Substitutions in a minibinder against a plant glycolipid transfer protein domain

The target was a glycolipid transfer protein domain-containing protein from flowering plants (Mesangiospermae). Its site was mostly helical and largely nonpolar, with aromatic side chains and a few lysines. All structures and effects on binding were computed, and none was checked by experiment.

Target sequence: MLLTDCSPLIFALQRLESRYLSTPSEFNFLYSMVRVEVEANTAKASSSCTNGLLWLTRAMDFLVELFRNLLEHPDWTMSEACTDSYKKTLKKWHGWLASSSFTLAMKLAPDRKKFMEVIGGSGDLNDDIEKFCTTFNPLLEENHKFLVRSSIV

Starting binder, 67 residues in three helices: NKFKVFIYIMTLAMGPGGINERSLRLIADQLEDELDDEDEDEDDDDIEEVREALDEVEEMLEEAEKA

A model of the two together, with the target as the first chain:
């Protein structure tokens, strides 16, 4: 509900997700859009597809690492798994307001069982999570290389 | 409930630019809404955690206004 209308991140993710899920040819198209924006000197605008790709890539880094933590550390709480992922992925891009808000969110984190019920229902969640991580790791690595070569990062 | 606020903050934190003063005001509004929408099934500890989070957000807003 609130996730669809209030956050620039949700808007950027929805835009990219709806157009560019899953295939290498769609990633080439996305990179072409970034190249156009770089040539036009519009890549740094807050509404650009480049800015959307940049922050989507950073958000996905966090999610992949979070889910890896949940698989590899069944004894970790949600707070521990999220905090470890955050330190490795998003923290260096955040100022004090964002990092303080993340710490606040950790005080509100659901227990692990509740979180898994919400995202997984009755399915075989470990296989789904492993597939998610395996699918996105190489895509994220490719995105980072592209963004560095394009002088965005 | 506190799970909705957790997801809301995480979503904002993953967004372009992260969380700013406007985002914090939205978080405060969400926390106030969760306190007003208390359900008889909600745990008293969960309600107190939401109240403490609102207090902390209000402190963070004061600090941001000084900058």
């Amino acid at each position: 509900m609130l996730l669809t209308d209030c956050s620039p991140l949700i808007f950027a993710l929805q835009r990219l997700e709806s157009r560019y899920l899953s295939t290498p040819s769609e990633f080439n198209f996305l990179y072409s859009m970034v190249r156009v924006e770089v040539e036009a000197n519009t890549a740094k605008a807050s509404s650009s597809c480049t800015n959307g790709l940049l922050w989507l890539t950073r958000a996905m880094d966090f999610l992949v690492e979070l889910f890896r933590n949940l698989l590899e550390h069944p004894d970790w709480t949600m707070s521990e798994a999220c905090t470890d992922s955050y330190k490795k992925t998003l923290k260096k891009w955040h100022g004090w307001l964002a990092s303080s808000s993340f710490t606040l969110a950790m005080k509100l984190a659901p227990d692990r069982k509740k979180f898994m019920e919400v995202i997984g229902g009755s399915g075989d969640l470990n296989d789904d999570i492993e597939k998610f991580c395996t699918t996105f790791n190489p895509l994220l690595e490719e995105n980072h290389k592209f963004l560095v070569r394009s002088s965005i990062v | 409930n506190k799970f909705k606020v957790f997801i809301y903050i995480m979503t904002l934190a993953m967004g372009p630019g992260g969380i700013n003063e406007r985002s914090l005001r939205l978080i405060a509004d969400q926390l106030e809404d969760e306190l007003d929408d208390e359900d008889e099934d909600e745990d008293d500890d969960d309600i107190e955690e939401v109240r403490e989070a609102l207090d902390e957000v209000e402190e963070m807003l004061e600090e941001a206004e000084k900058a």

Each mutant was compared with the template, the best design up to that point, which stayed in place unless a replacement is noted. Residues belong to the binder unless assigned to the target.

Mutant 1. Tyr8 to Val, Leu12 to Met and Ala64 to Lys reduced predicted binding. The first two, in helix 1, gave up only faint contact with target Cys6. In helix 3, Lys64 lost alanine's packing on target Leu97, and Glu63 left target Trp96. A charged side chain may have suited this nonpolar patch poorly.

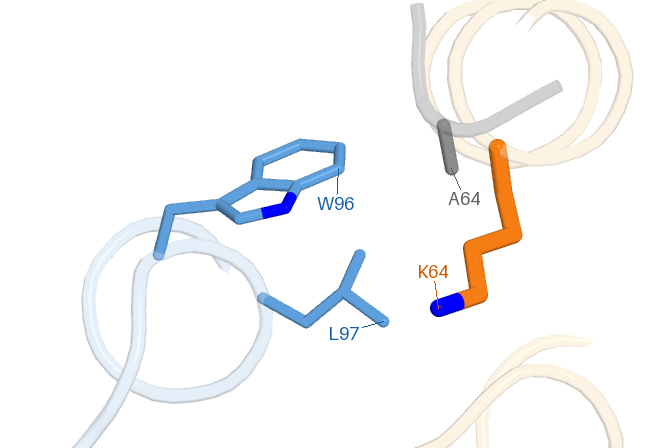
Ala64 to Lys near target Trp96 and Leu97, with the old side chain gray, the new one orange and target residues blue. In every panel, a dashed line is a polar contact in that particular model; only those that persist from model to model count as bonds in the text.

Mutant 2. Pro16 to Leu, Ala53 to Trp and Val57 to Ile gave a much poorer predicted binder, with no reliable bound structure. The loop proline had rested on target Pro8 and Trp55, and Ala53 in helix 3 on target Leu104 and Leu108. Crowding by tryptophan or a loosened loop could have been responsible.

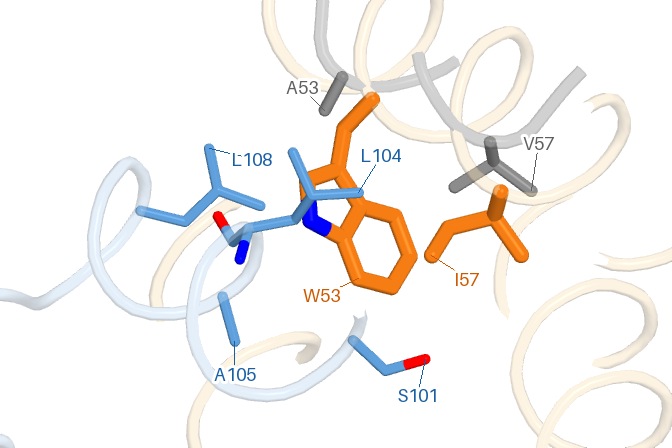
Ala53 to Trp and Val57 to Ile near target Leu104 and Leu108.

Mutant 3. With Leu31 to Ile and Glu49 to Ser, predicted binding was essentially unchanged. Leu31 in helix 2 and Glu49 in helix 3 had only grazed the target around its Leu108, so there was probably little to lose.

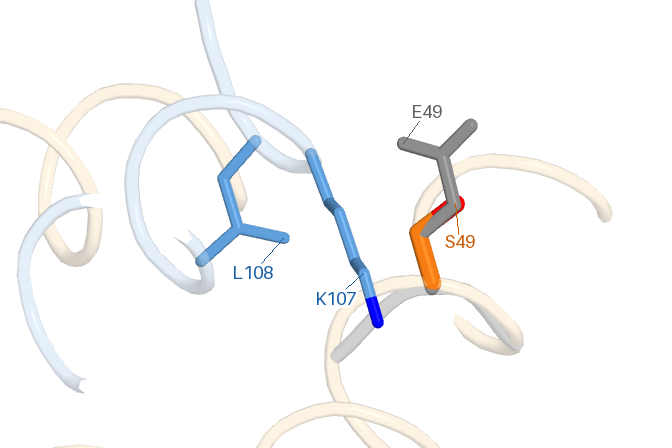
Glu49 to Ser near target Lys107 and Leu108.

Mutant 4. Thr11 to Gly, Leu12 to Tyr and Leu24 to Val made a poorer predicted binder. Val24 in helix 2 still reached target Leu97, and the other two lost only marginal contacts. The contacts offered little explanation, though glycine may have destabilized helix 1.

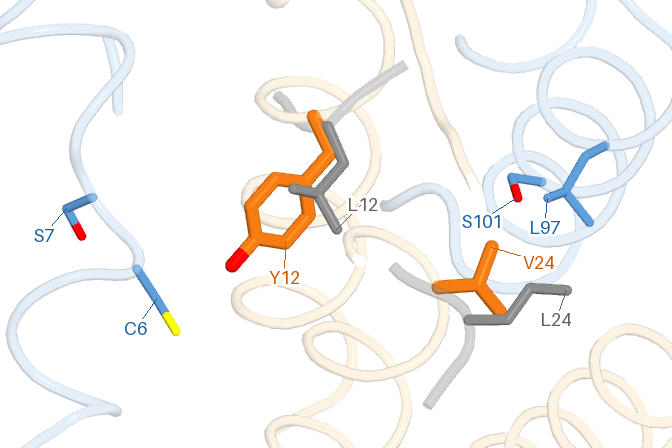
Leu24 to Val and Leu12 to Tyr, with target Cys6, Ser7, Leu97 and Ser101.

Mutant 5. Lys2 to Ser, Phe3 to Met and Glu49 to Lys left predicted binding about level. At the start of helix 1, Ser2 still met target Leu108, while Met3 kept phenylalanine's contacts with target Pro110 and Val118 and added target Lys114. Position 49 remained peripheral despite its reversed charge.

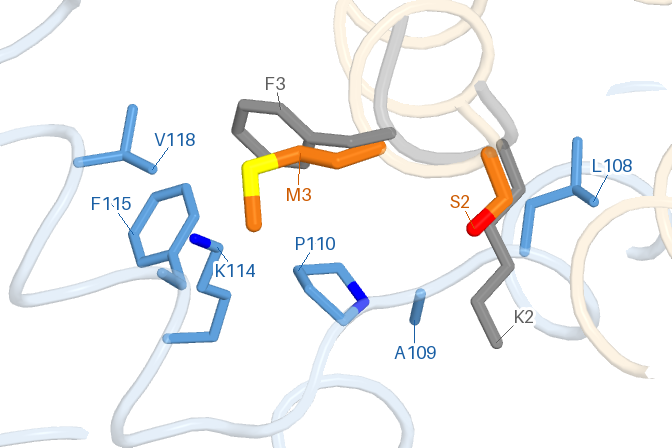
Phe3 to Met and Lys2 to Ser near target Leu108, Pro110, Lys114 and Val118.

Mutant 6. After Phe6 to Tyr and Glu49 to Asp, predicted binding was sharply reduced, and the binder could not be placed reliably. Phe6 in helix 1 had nestled among target Ala105, Met106, Leu108, Ala109 and Pro110. Since position 49 had tolerated other residues, a hydroxyl in this nonpolar pocket was the likelier cause.

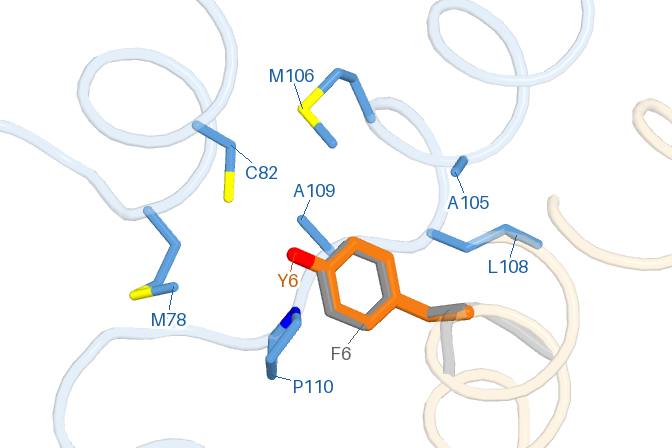
Phe6 to Tyr among target Ala105, Met106, Leu108, Ala109 and Pro110.

Mutant 7. The combination of Val5 to Leu, Asn20 to Lys and Glu56 to Arg was inferior by the score. Arg56 in helix 3 stayed on target Leu104 but lost the salt bridge to target Lys107, possibly introducing repulsion. Leu5 in helix 1 drew back from target Leu108, and loop position 20 stayed marginal.

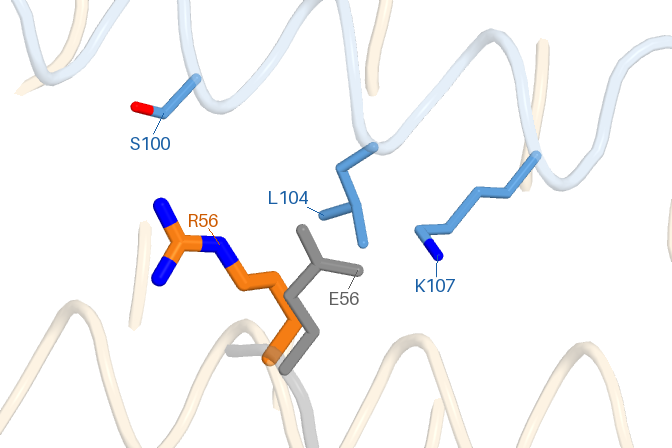
Glu56 to Arg near target Leu104 and Lys107.

Mutant 8. Ile7 to Phe, Glu49 to Ser and Glu58 to Arg improved predicted binding, and all three entered the template. Ile7 in helix 1 had made no lasting contact, whereas Phe7 reached target Cys6, Phe115 and Val118. The two helix 3 positions had little or no contact, suggesting that the larger ring helped by covering nonpolar surface.

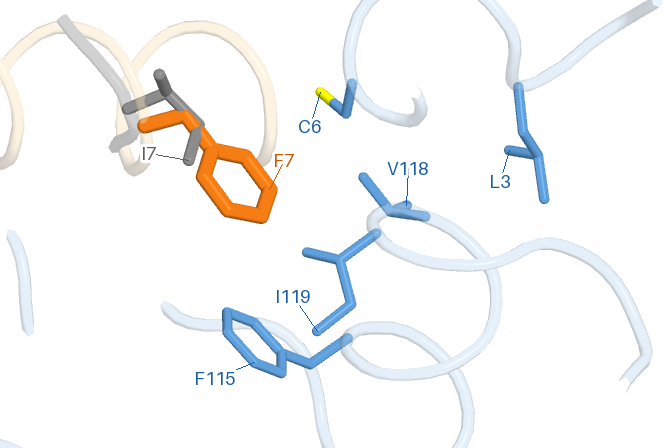
Ile7 to Phe near target Cys6, Phe115, Val118 and Ile119.

Mutant 9. Leu24 to Lys with Glu63 to Asp greatly reduced predicted binding and left the binding mode uncertain. In the starting design, Leu24 had lain against target Leu97 and Glu63 against target Trp96. Adding a charge at one and shortening the other may have disrupted this nonpolar edge.

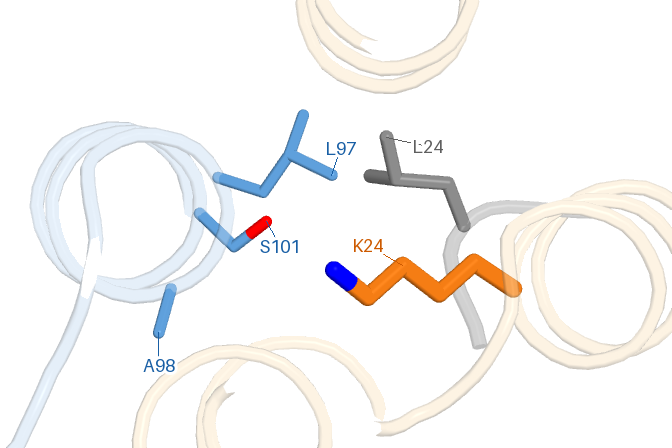
Leu24 to Lys, overlaid on the earlier design's pose, near target Leu97, Ala98 and Ser101.

Mutant 10. Glu21 to Leu and Glu56 to Leu produced a better predicted binder, which became the template. Leu21 in helix 2 made no persistent contact. Leu56 gave up the salt bridge but packed against target Leu104 and Lys107, while Ile9 gained target Leu104 and Leu31 settled on target Leu108. Nonpolar packing, including against the lysine's carbon chain, apparently outweighed the ion pair.

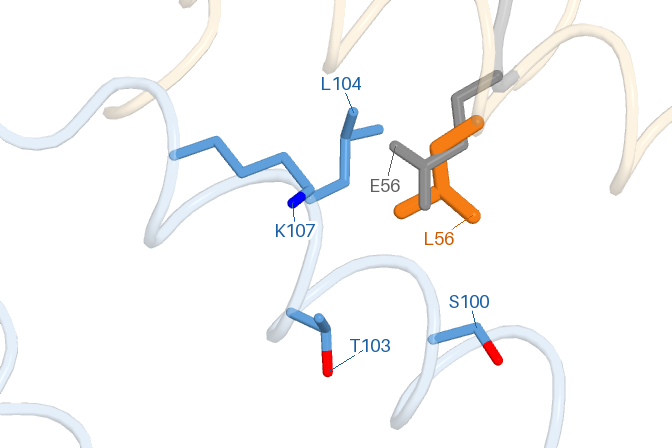
Glu56 to Leu near target Thr103, Leu104 and Lys107.

Mutant 11. For Lys2 to Leu, Phe3 to Met and Ala64 to Leu, predicted binding was reduced. Leu2 loosened from target Leu108, Met3 traded target Ala109 for target Val118, and Phe6 lost target Phe115. Leu64 gained packing on target Trp96 and Leu97, which seemingly did not offset the shifts in helix 1.

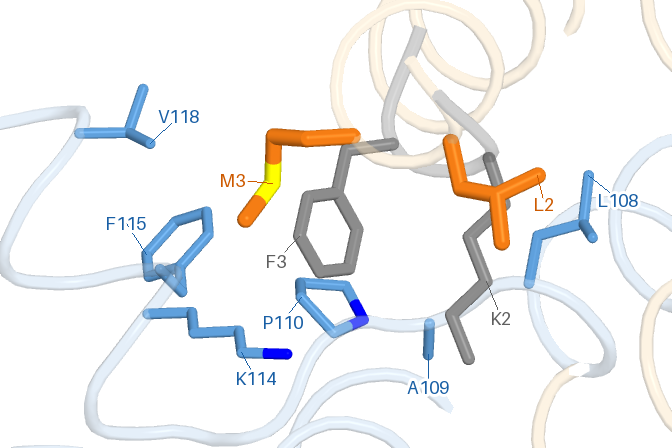
Phe3 to Met and Lys2 to Leu near target Leu108, Ala109, Pro110 and Val118.

Mutant 12. Phe3 to His, Phe7 to Met and Leu31 to Gln yielded a far poorer predicted binder without a dependable bound structure. Phe3 had covered target Ala109, Pro110 and Lys114, Phe7 target Phe115 and Val118, and Leu31 target Leu108. Two polar replacements and the loss of the Phe7 ring plausibly weakened this whole cluster.

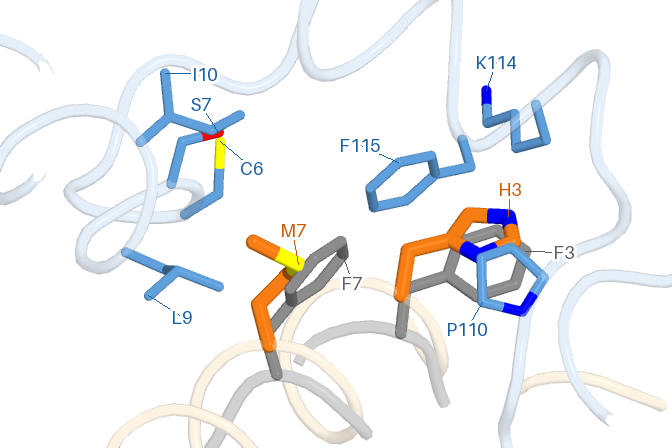
Phe7 to Met and Phe3 to His near target Cys6, Pro110, Lys114 and Phe115.

Mutant 13. Phe3 to Ile, Ile9 to Leu and Gly15 to Leu had little effect on predicted binding. Ile3 retained target Pro110, Leu9 in helix 1 retained target Leu104 and Ala105, and Leu15 in the loop found no stable partner. Positions 3 and 9 appeared to accept alternative nonpolar shapes.

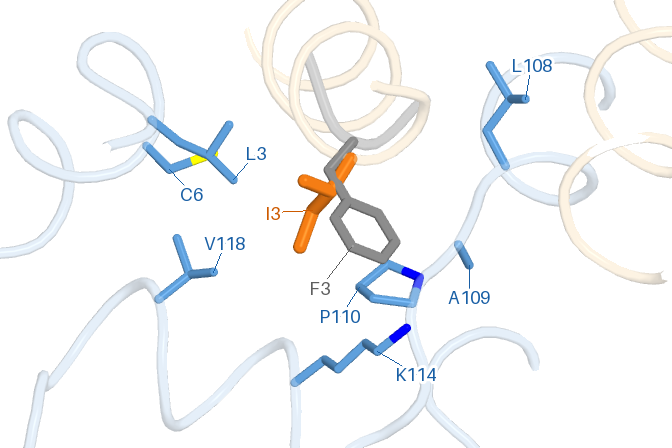
Phe3 to Ile near target Pro110, Lys114 and Val118.

Mutant 14. With Ile9 to Leu, Leu31 to Glu and Glu63 to Ala, predicted binding was much reduced, and no trustworthy complex emerged. Leu9 had just been tolerated. Suspicion therefore fell on the charge replacing Leu31 beside target Leu108, or on truncating Glu63 beside target Trp96.

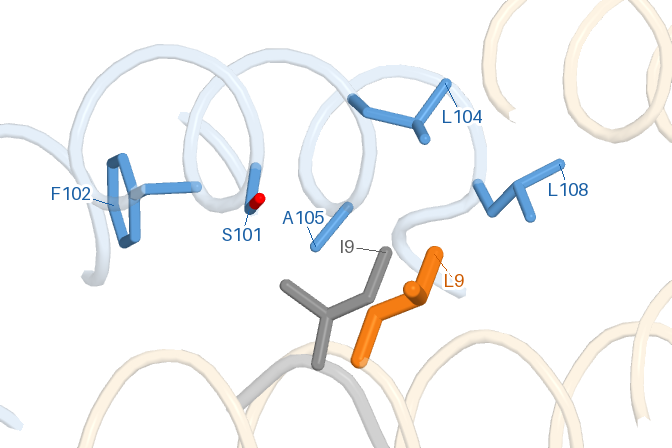
Ile9 to Leu near target Ser101, Leu104 and Ala105.

Mutant 15. Met10 to Ile, Thr11 to Glu and Ala13 to Trp, all in helix 1, were together superior by the score and were carried forward. Ala13 had offered only a backbone hydrogen bond to target His94. Trp13 packed among target Phe62, Tyr86, Leu90, His94 and Phe102 and hydrogen bonded to target Ser101. Position 10 shifted from target Phe62 and Phe102 to target Leu9 and Leu63, while position 11 stayed on target Leu9. Met14 gained a backbone hydrogen bond with target Leu56. Filling the aromatic pocket probably helped, perhaps with the shorter Ile10 making room.

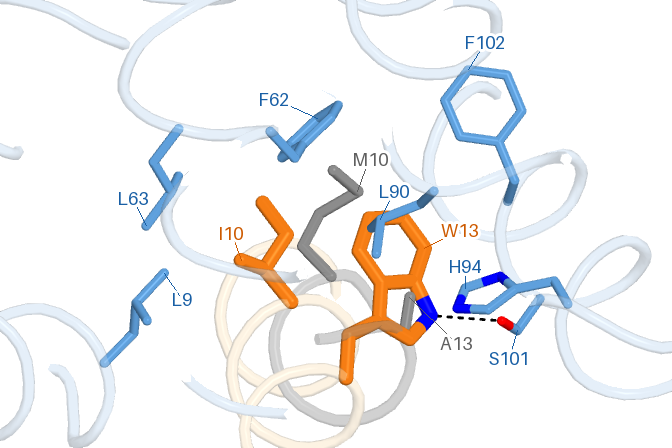
Ala13 to Trp and Met10 to Ile among target Leu9, Phe62, Leu63, Leu90, His94, Ser101 and Phe102.

Mutant 16. Phe6 to Tyr, Trp13 to Val and Ser49 to Tyr strongly reduced predicted binding. Val13 kept just a backbone hydrogen bond to target His94, and Met14 lost its bond to target Leu56. Tyr6 held most of phenylalanine's contacts but lost target Phe115, and Tyr49 remained peripheral. Both the vacated aromatic pocket and the hydroxyl at position 6 may have contributed.

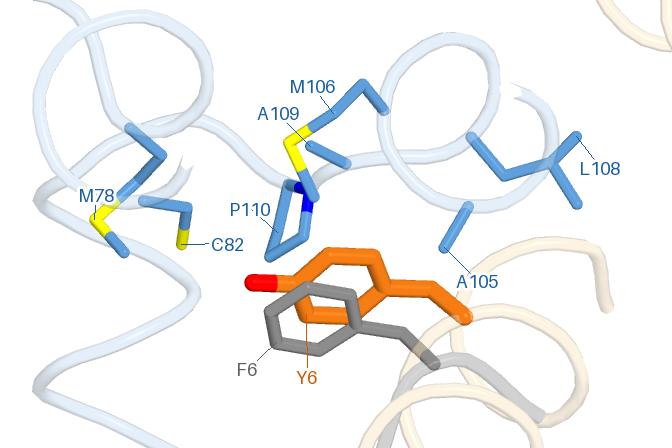
Phe6 to Tyr among target Ala105, Met106, Leu108, Ala109 and Pro110.

Mutant 17. Val5 to Tyr, Phe6 to Asn and Leu56 to Tyr made a far poorer predicted binder whose placement was uncertain. Small, polar asparagine was unlikely to fill the Phe6 pocket. The tyrosines may also have been too bulky where Val5 had met target Leu108 and Leu56 had met target Thr103, Leu104 and Lys107.

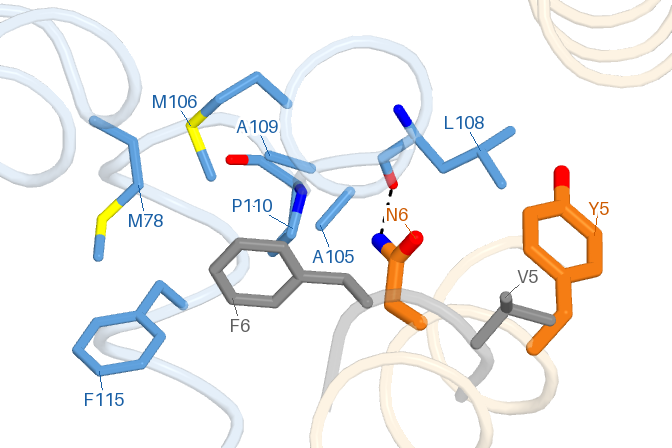
Phe6 to Asn and Val5 to Tyr near target Ala105, Leu108, Pro110 and Phe115.

Mutant 18. Lys2 to Tyr, Phe3 to Met and Ile10 to Met were markedly inferior by the score. Tyr2 stayed on target Leu108, and Met3 again traded target Ala109 for target Val118. Met10 left target Leu9 and Leu63 for target Phe62 and Ala105. Trp13 switched its hydrogen bond from target Ser101 to the backbone of target Ala98, and Met14 lost its bond to target Leu56. Methionine may have intruded on the space Trp13 needed.

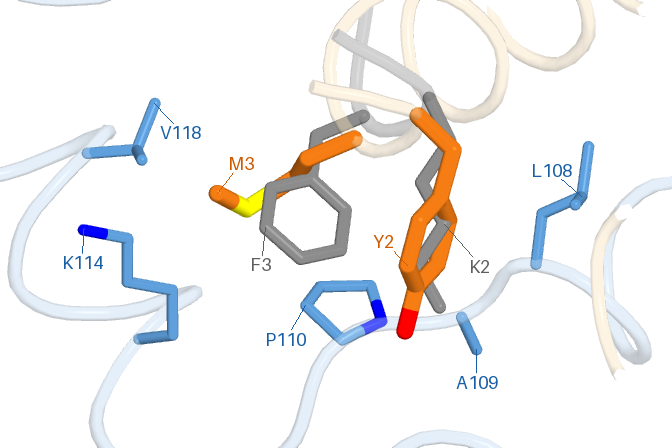
Phe3 to Met and Lys2 to Tyr near target Leu108, Pro110, Lys114 and Val118.

The best design was mutant 15, a far better predicted binder than the start, with a confidently modeled interface. It carried Phe7, Ile10, Glu11, Trp13, Leu21, Ser49, Leu56 and Arg58.

Final sequence: NKFKVFFYIIELWMGPGGINLRSLRLIADQLEDELDDEDEDEDDDDIESVREALDLVREMLEEAEKA

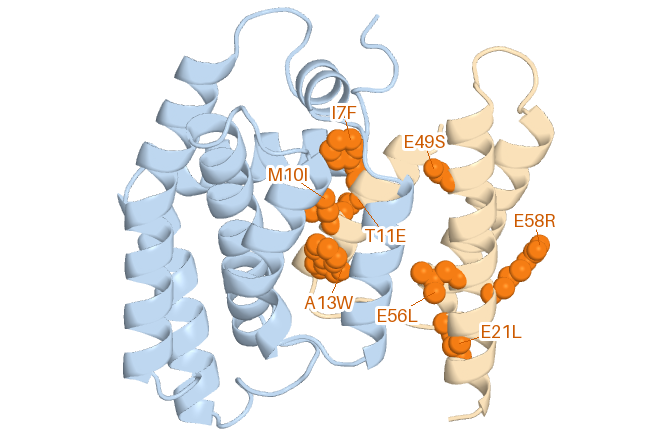
The final complex, with the target pale blue, the binder pale orange and side chains differing from the start as orange spheres.

The predictions favored a nonpolar helix 1 face with three aromatic anchors: Phe6 between target Ala105 and Pro110, Phe7 against target Phe115 and Val118, and Trp13 in the pocket formed by target Phe62, Tyr86, Leu90, His94 and Phe102. Beside Trp13, they preferred isoleucine to methionine at position 10. Support came from Leu56 on target Leu104 and Lys107, small Ala53 and nonpolar Leu31 on target Leu108, and Glu63 on target Trp96. Positions 3 and 9 tolerated some nonpolar alternatives, and position 49 seemed permissive.

Since substitutions always came in groups, individual effects remained inferences. With that limit, the predictions argued against polar groups at position 6, charged or polar residues at 24 and 31, large aromatics at 53 and 56, arginine facing target Lys107, and shorter side chains at 7, 13 and 63.